Shaping a minibinder against a bacterial mobilization protein

The surface our binder covers is largely helical, a stretch of nonpolar side chains interspersed with arginines and lysines. It belongs to a mobilization protein from a Rhodospirillaceae bacterium, possibly one domain of it. Every structure and outcome here is computed, and nothing rests on a binding measurement.

The target sequence: MDKTKRTSTIKAHVTRDEYDRLRADATRFNFTMSDYVRRIMTEFKIPQSVLNARAIVDLFKVSADLARLGNLFKMALNDEDFQKSYSDTAQVQKLINDIEKTRQCLFNQILDLSEKSKQHLAL

The starting binder, 75 residues long: DEEEEEAEELLEALSQMDGEALLDFLGSGELQQRFDRDFRSATNFEDFERVDARYDRIEEAMEKVADEYVEEQNQ

A model of the two together, with the target as the first chain:
């Protein structure tokens, strides 16, 4: 498939007033409706600082919940009764290790989003 | 308890933060360091529940800051 060829369609229902404004603007700039709508969609930007603040808090909450689970598993692994009754403690240790890896990835995403948000605000 | 005093100071600071201050704080890594320190010191379920409740409060405060920031941008 040619990388530059447009092969997908997006559909949205709009009000009469919205349609009339879009048509008038497209005509004024000598665009087809399709080209004008595409340019609006590709140039629209949601403020990154707004999106990132809530997203970063949510990412921290996910990381914190994983850490809570990991700590509970660690306490279970140190519990003598669990060790006696559950034979696959190596699998639980692997889960703890995987949780820590995931938390490192989440923290790296938090750092990246925070840095990008600060650069956007500085504009 | 020194850890609980630190948490109350943080909750007070969070109540006065705007979204930009929150972004700086979350990007600093300080919260992750405090979280890991406090949970590492919790060696029994009673201590775990106490630390868990502490950070539930902190997380709720951060949500409030973030939600207010989003709401301000939509006005």
């Amino acid at each position: 498939m040619d990388k530059t060829k447009r092969t997908s369609t997006i559909k949205a229902h709009v009000t009469r007033d919205e349609y009339d404004r879009l048509r008038a603007d497209a005509t004024r700039f000598n665009f087809t409706m399709s080209d004008y709508v595409r340019r609006i969609m590709t140039e629209f930007k949601i403020p990154q600082s707004v999106l990132n603040a809530r997203a970063i808090v949510d990412l921290f909450k996910v990381s914190a919940d994983l850490a809570r689970l990991g700590n509970l598993f660690k306490m279970a692994l140190n519990d003598e009764d669990f060790q006696k009754s559950y034979s696959d403690t190596a699998q639980v240790q692997k889960l703890i290790n995987d949780i820590e890896k995931t938390r490192q990835c989440l923290f790296n995403q938090i750092l990246d989003l925070s840095e990008k948000s600060k650069q956007h605000l500085a504009l | 308890d020194e850890e609980e005093e630190e948490a109350e100071e943080l909750l007070e600071a969070l109540s006065q933060m705007d979204g930009e201050a929150l972004l700086d704080f979350l990007g600093s890594g300080e919260l992750q360091q405090r979280f890991d320190r406090d949970f590492r010191s919790a060696t029994n379920f009673e201590d775990f529940e106490r630390v868990d409740a502490r950070y539930d409060r902190i997380e709720e405060a951060m949500e409030k800051v973030a939600d207010e920031y989003v709401e301000e941008q939509n006005q």

Each round mutates the best design so far, the incumbent, and is judged against it.

We begin with Q32R, in the binder's third helix, and the predicted effect is neutral. Glutamine and arginine both lie against the target's Phe107. Arginine also brings a positive charge near target Arg103, with no evident net cost. Gln32 stays.

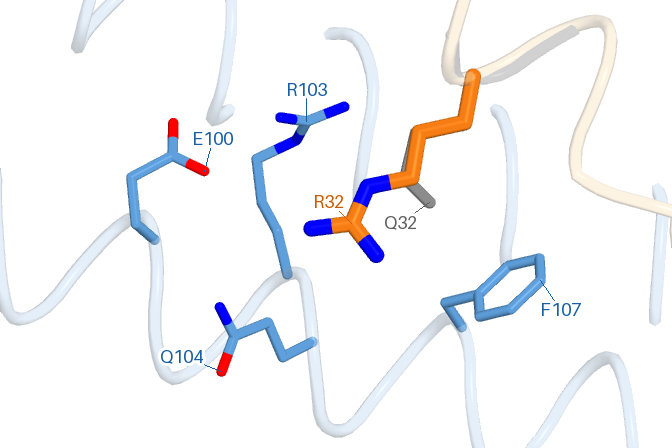
Q32R near target Arg103 and Phe107, with the old binder overlaid on the new pose, the old side chain gray, the new one orange and target residues blue. Only one of the repeated predictions is pictured each time, with dashes for its possible hydrogen bonds; some don't hold up in repeat predictions, and the text doesn't count them.

Y69S, in the fourth helix, comes out level by the score and is not kept. Tyrosine hydrogen-bonds to target Ser49 and touches Val50 and Ala53, whereas serine makes no lasting contact. The contacts don't explain why that loss is tolerated.

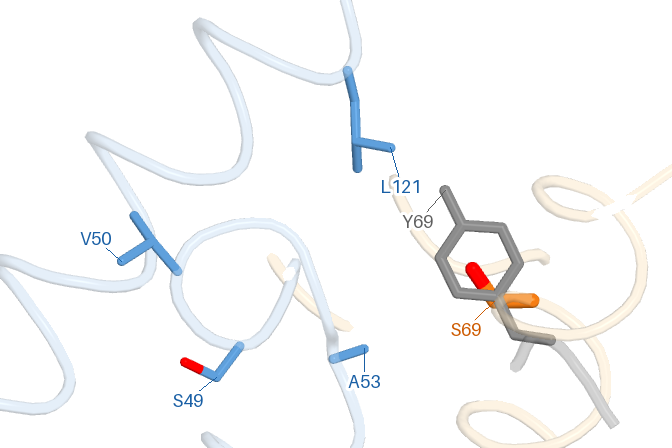
Y69S beside target Ser49, Val50 and Ala53.

Next, E59D, V70F and Q73V together are predicted to destabilize the complex. In the incumbent, Glu59 forms a salt bridge with target Arg68, while the binder's Val70 and Gln73 rest on target Val50. The shorter aspartate might reach poorly, or phenylalanine might crowd its site, but the variant cannot be placed reliably, so these are guesses.

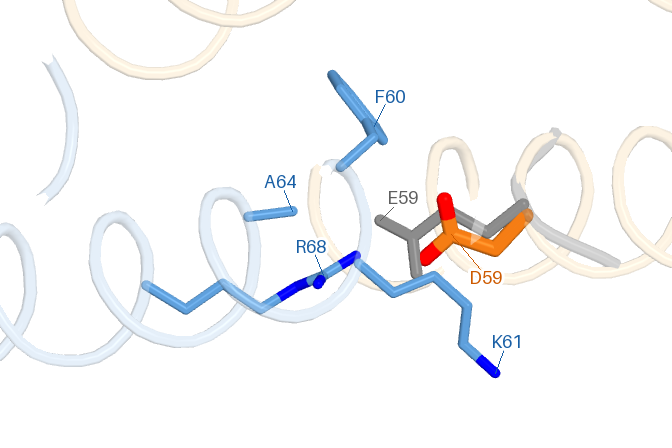
E59D overlaid on the earlier pose, near target Phe60, Lys61 and Arg68.

With L23I, F39K and F45L, the design is predicted to bind worse. The original Leu23 meets target Ala53 and Ser114, Phe39 lies along target Arg68 and Asn71, and Phe45 covers target Leu72 and Met75. A lysine beside that arginine could be repelled, though the new pose is uncertain and no mutation is isolated. The starting design remains the incumbent.

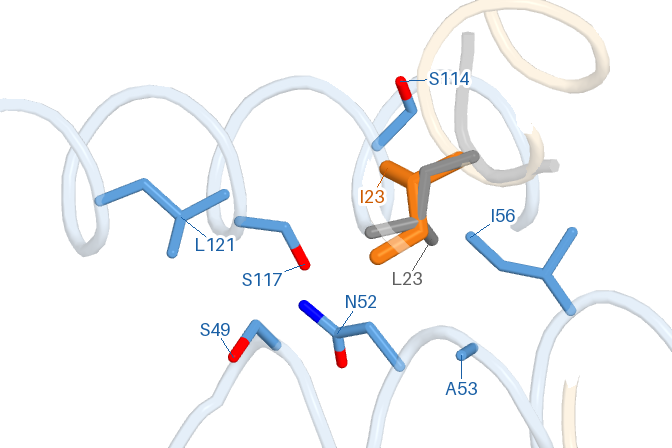
L23I among target Ala53, Ile56 and Ser114.

Y55W, in the fourth helix, is predicted to stabilize the complex. Tyrosine only grazes target Arg68, but tryptophan settles against target Phe60, which the binder's Leu26 now also reaches. The larger ring plausibly fills out a nonpolar cluster, outweighing a lost contact between binder Phe45 and target Met75. We carry Trp55 forward.

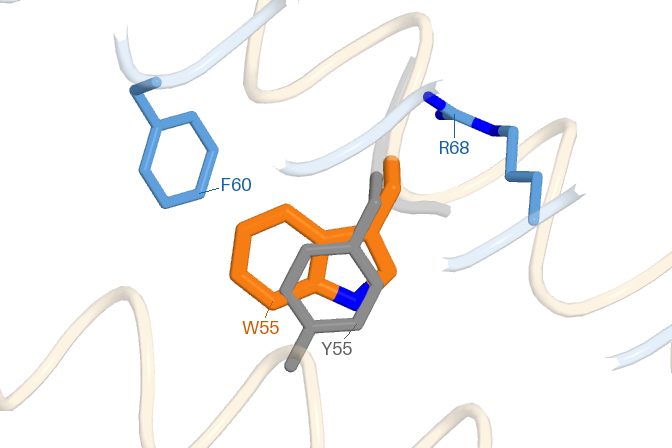
Y55W with target Phe60 and Arg68.

The next round combines L26F, Q32S and F35Y, and the predicted effect is strongly negative. The original residues all touch nonpolar parts of the target: Leu26 at Ile56 and Phe60, Gln32 at Phe107, and Phe35 at Phe60, Ala64 and Ala67. Burying a tyrosine hydroxyl or shrinking to serine could be costly, but without a trustworthy pose the cause stays open. We keep none of them.

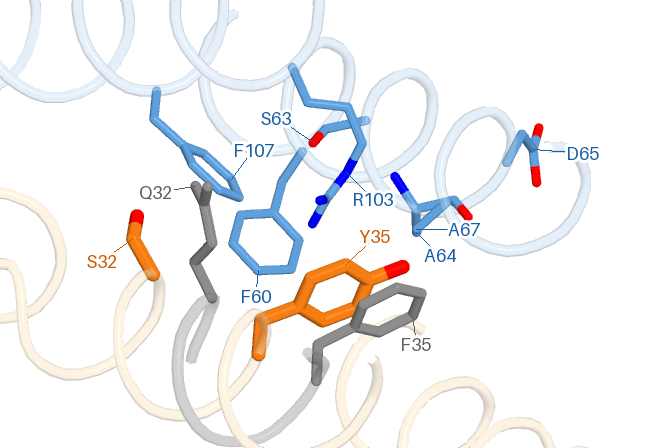
F35Y and Q32S near target Phe60, Ala64 and Phe107.

F35V alone, in the third helix, is expected to help. Valine keeps contact with target Phe60 and Ala64 while giving up Ala67. The binder's Gln32 gains a hydrogen bond to target Ser63, and its Asp52 a backbone hydrogen bond to target Arg68, although some other contacts lapse. Perhaps a smaller nonpolar residue lets the helices seat more comfortably. Val35 joins the incumbent.

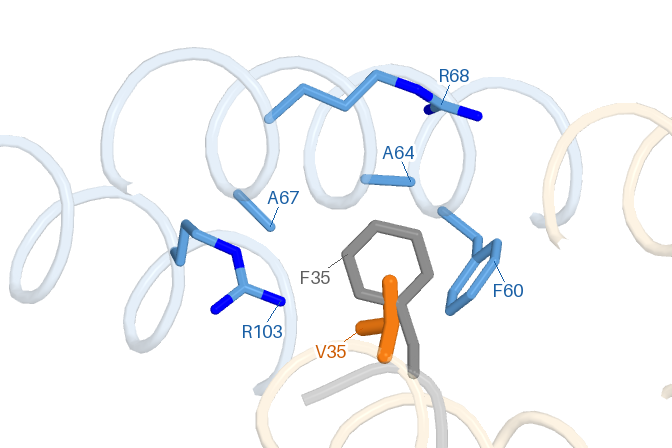
F35V facing target Phe60, Ala64 and Ala67.

Now take E59M, which is predicted to bind far worse. Methionine lies against target Lys61 and Ala64 but cannot replace the salt bridge to Arg68, and binder Phe45 lets go of target Leu72 and Met75. Nonpolar contact seems a poor substitute for this charge pair, so Glu59 stays.

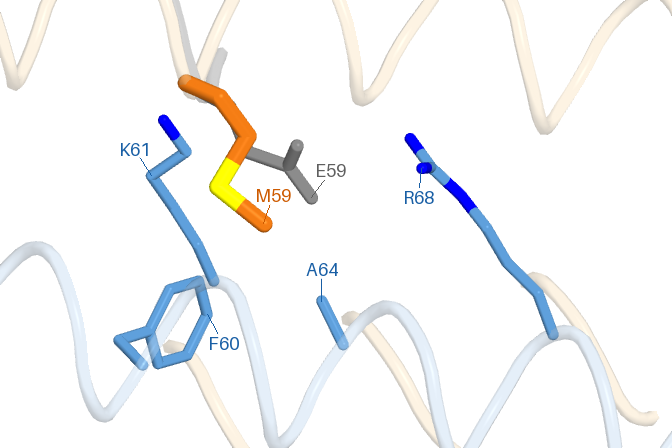
E59M beside target Lys61, Ala64 and Arg68.

The combination of Q32K, E59M and E63D is inferior by the score and is dropped. Binder Asp63 preserves the salt bridges to target Arg54 and Lys61, but Lys32 sits near the target's like-charged Arg103, and Met59 again forfeits the bridge to target Arg68. New backbone hydrogen bonds to target Asn71 appear, though they don't clearly explain the milder penalty.

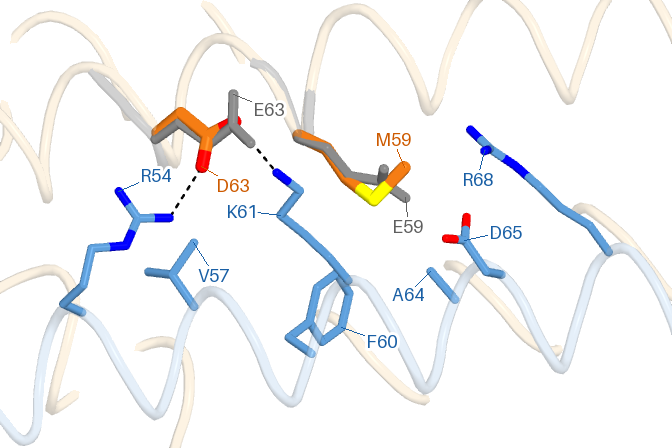
E63D and E59M with target Arg54, Lys61 and Arg68.

N44M, in a binder loop, is expected neither to help nor to hurt. Both side chains merely brush target Met75, so the extra hydrophobicity probably finds little to bury. Asn44 remains.

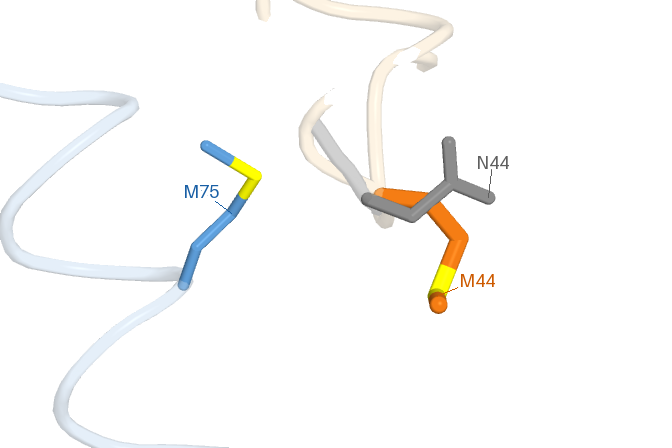
N44M near target Met75.

For G27T, Q32D and F48Y, the predicted effect is about nil, and the incumbent stands. On the binder, Thr27 reaches target Leu111, Asp32 trades contact with target Phe107 for a salt bridge to Arg103, and Tyr48 keeps phenylalanine's partners. Contacts with target Leu121 and Ser114 disappear elsewhere, so gains and losses may cancel.

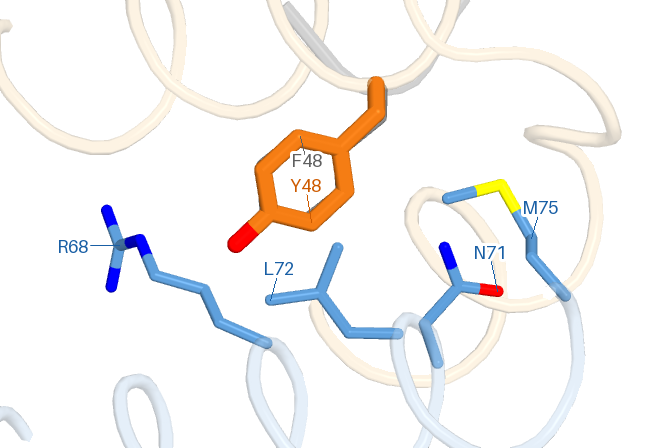
F48Y against target Arg68, Leu72 and Met75.

Q32R returns, now alongside Val35 and Trp55, and leaves predicted binding essentially unchanged. Its hydrogen bond moves from target Ser63 to Gln104, while contact with Phe107 persists. That may offset the nearby charge of target Arg103. We retain glutamine.

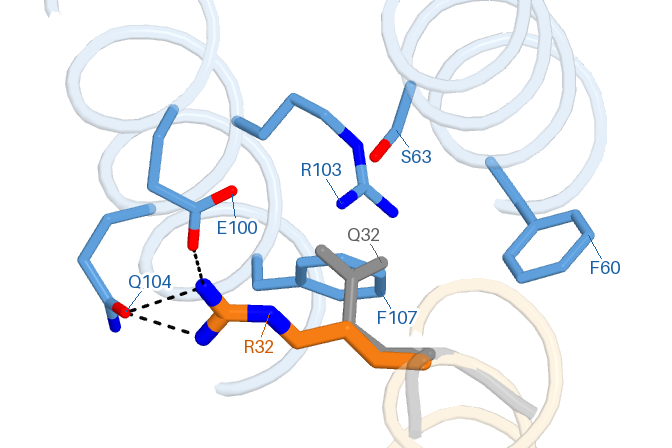
Q32R among target Ser63, Arg103, Gln104 and Phe107.

Together, L26F, Q32E and V70I are predicted to bind better. In the second helix, Phe26 adds target Val57 and Ile110 to leucine's partners. Binder Glu32 pairs with target Arg103 while holding both Ser63 and Phe107, which the shorter aspartate did not manage. Binder Ile70 extends from target Val50 to Arg54. Any of these could contribute, and all three go forward. Evidently Phe26 is acceptable in this company, despite its earlier showing.

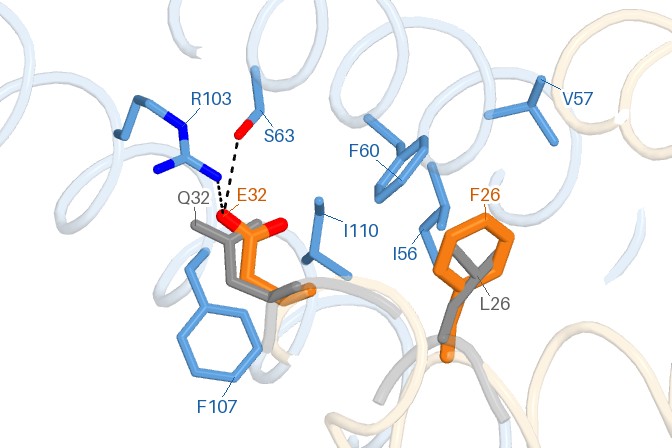
L26F and Q32E with target Phe60, Ser63, Arg103, Phe107 and Ile110.

A round with F39E, E59K and E63L is expected to hurt badly and is discarded. It removes the ring lying on target Ala67, Arg68 and Asn71, reverses a charge facing Arg68, and deletes an acid serving target Arg54 and Lys61. Lost packing and charge pairing are likely causes, though no dependable pose emerges.

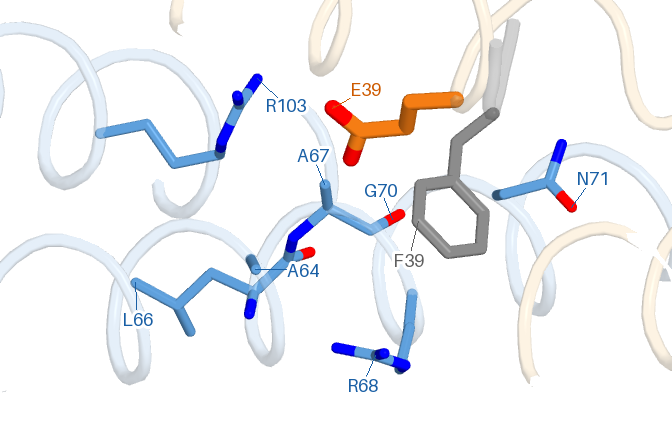
F39E overlaid on the earlier pose, near target Ala67, Arg68 and Asn71.

On this incumbent, E59M by itself is predicted to destabilize the complex greatly. Methionine touches target Phe60, Lys61 and Ala64, and removes a negative charge near target Asp65. Even so, the salt bridge to Arg68 appears to be worth more, and we keep glutamate.

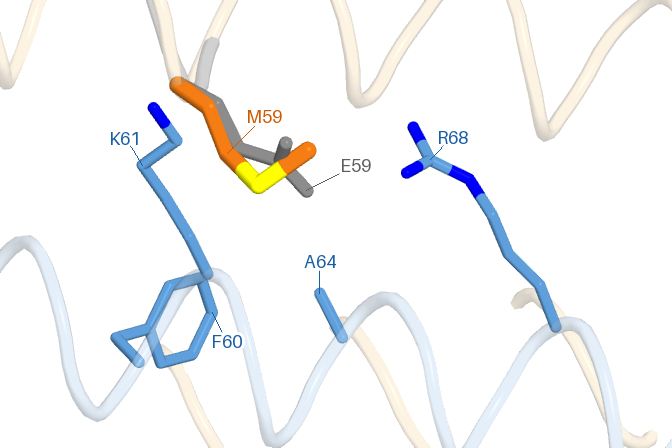
E59M among target Phe60, Lys61, Ala64 and Arg68.

D47E, in the fourth helix, roughly ties by the score and is not adopted. Neither acid engages the target consistently, so the added length presumably has nothing to act on.

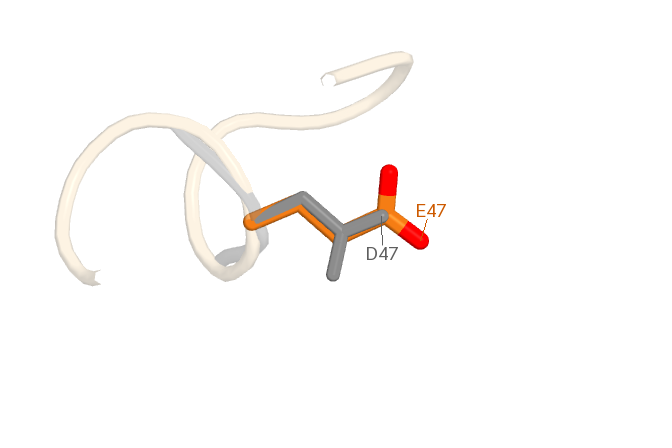
D47E, with no target residue near enough to draw.

With T43K, M62I and N74L, the design is superior by the score. The binder's Leu74 gains a nonpolar contact with target Val50 that asparagine lacked. Its Ile62 keeps methionine's partners, target Val57 and Phe60, and loop residue Lys43 only skims target Met75, as threonine did. Binder Gly27 also gains a backbone hydrogen bond to target Ser114. Better packing is a reasonable inference, but the mutations cannot be credited separately. All three are kept.

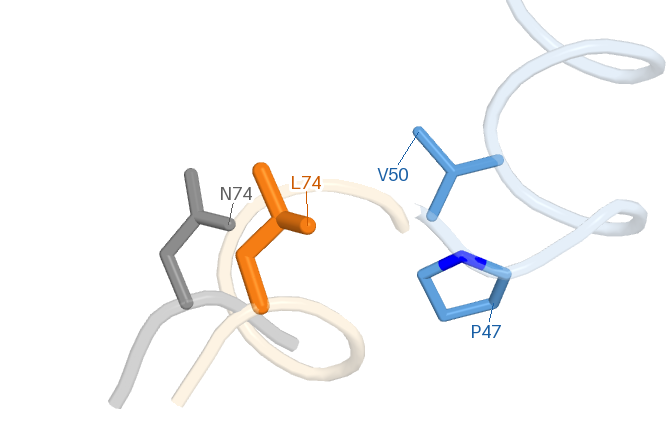
N74L beside target Pro47 and Val50.

That gives the overall best design, predicted to bind far better than the start. It carries L26F, Q32E, F35V, T43K, Y55W, M62I, V70I and N74L, and its interface is modelled with confidence.

The final sequence: DEEEEEAEELLEALSQMDGEALLDFFGSGELEQRVDRDFRSAKNFEDFERVDARWDRIEEAIEKVADEYIEEQLQ

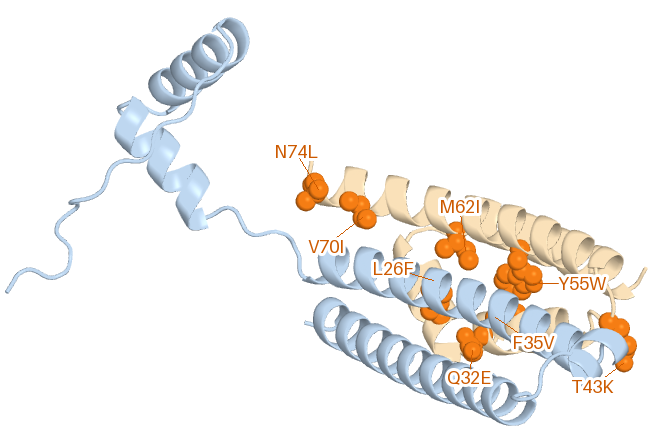
The whole final complex, with the target pale blue, the binder pale orange and side chains that differ from the start as orange spheres.

So what does this target want? The predictions favor a nonpolar cluster around target Phe60, supplied by the binder's Phe26, Leu31, Val35, Trp55 and Ile62. Size matters locally: single mutations support a larger ring at 55 and a smaller side chain at 35. Binder Ile70 and Leu74 cover target Val50, though their support comes from combined changes, and aromatic rings at binder positions 39 and 48 line the stretch from target Ala67 to Met75.

Around that cluster, the predictions favor binder acids facing target bases: Glu59 above all, with Asp52 and Asp56, at Arg68; Glu63 at Arg54 and Lys61; and Asp36 with the more tolerant position 32 at Arg103. They argue against trading Glu59 for methionine, even for extra packing, and, less certainly, against a charge at binder position 39 or a tyrosine at 35.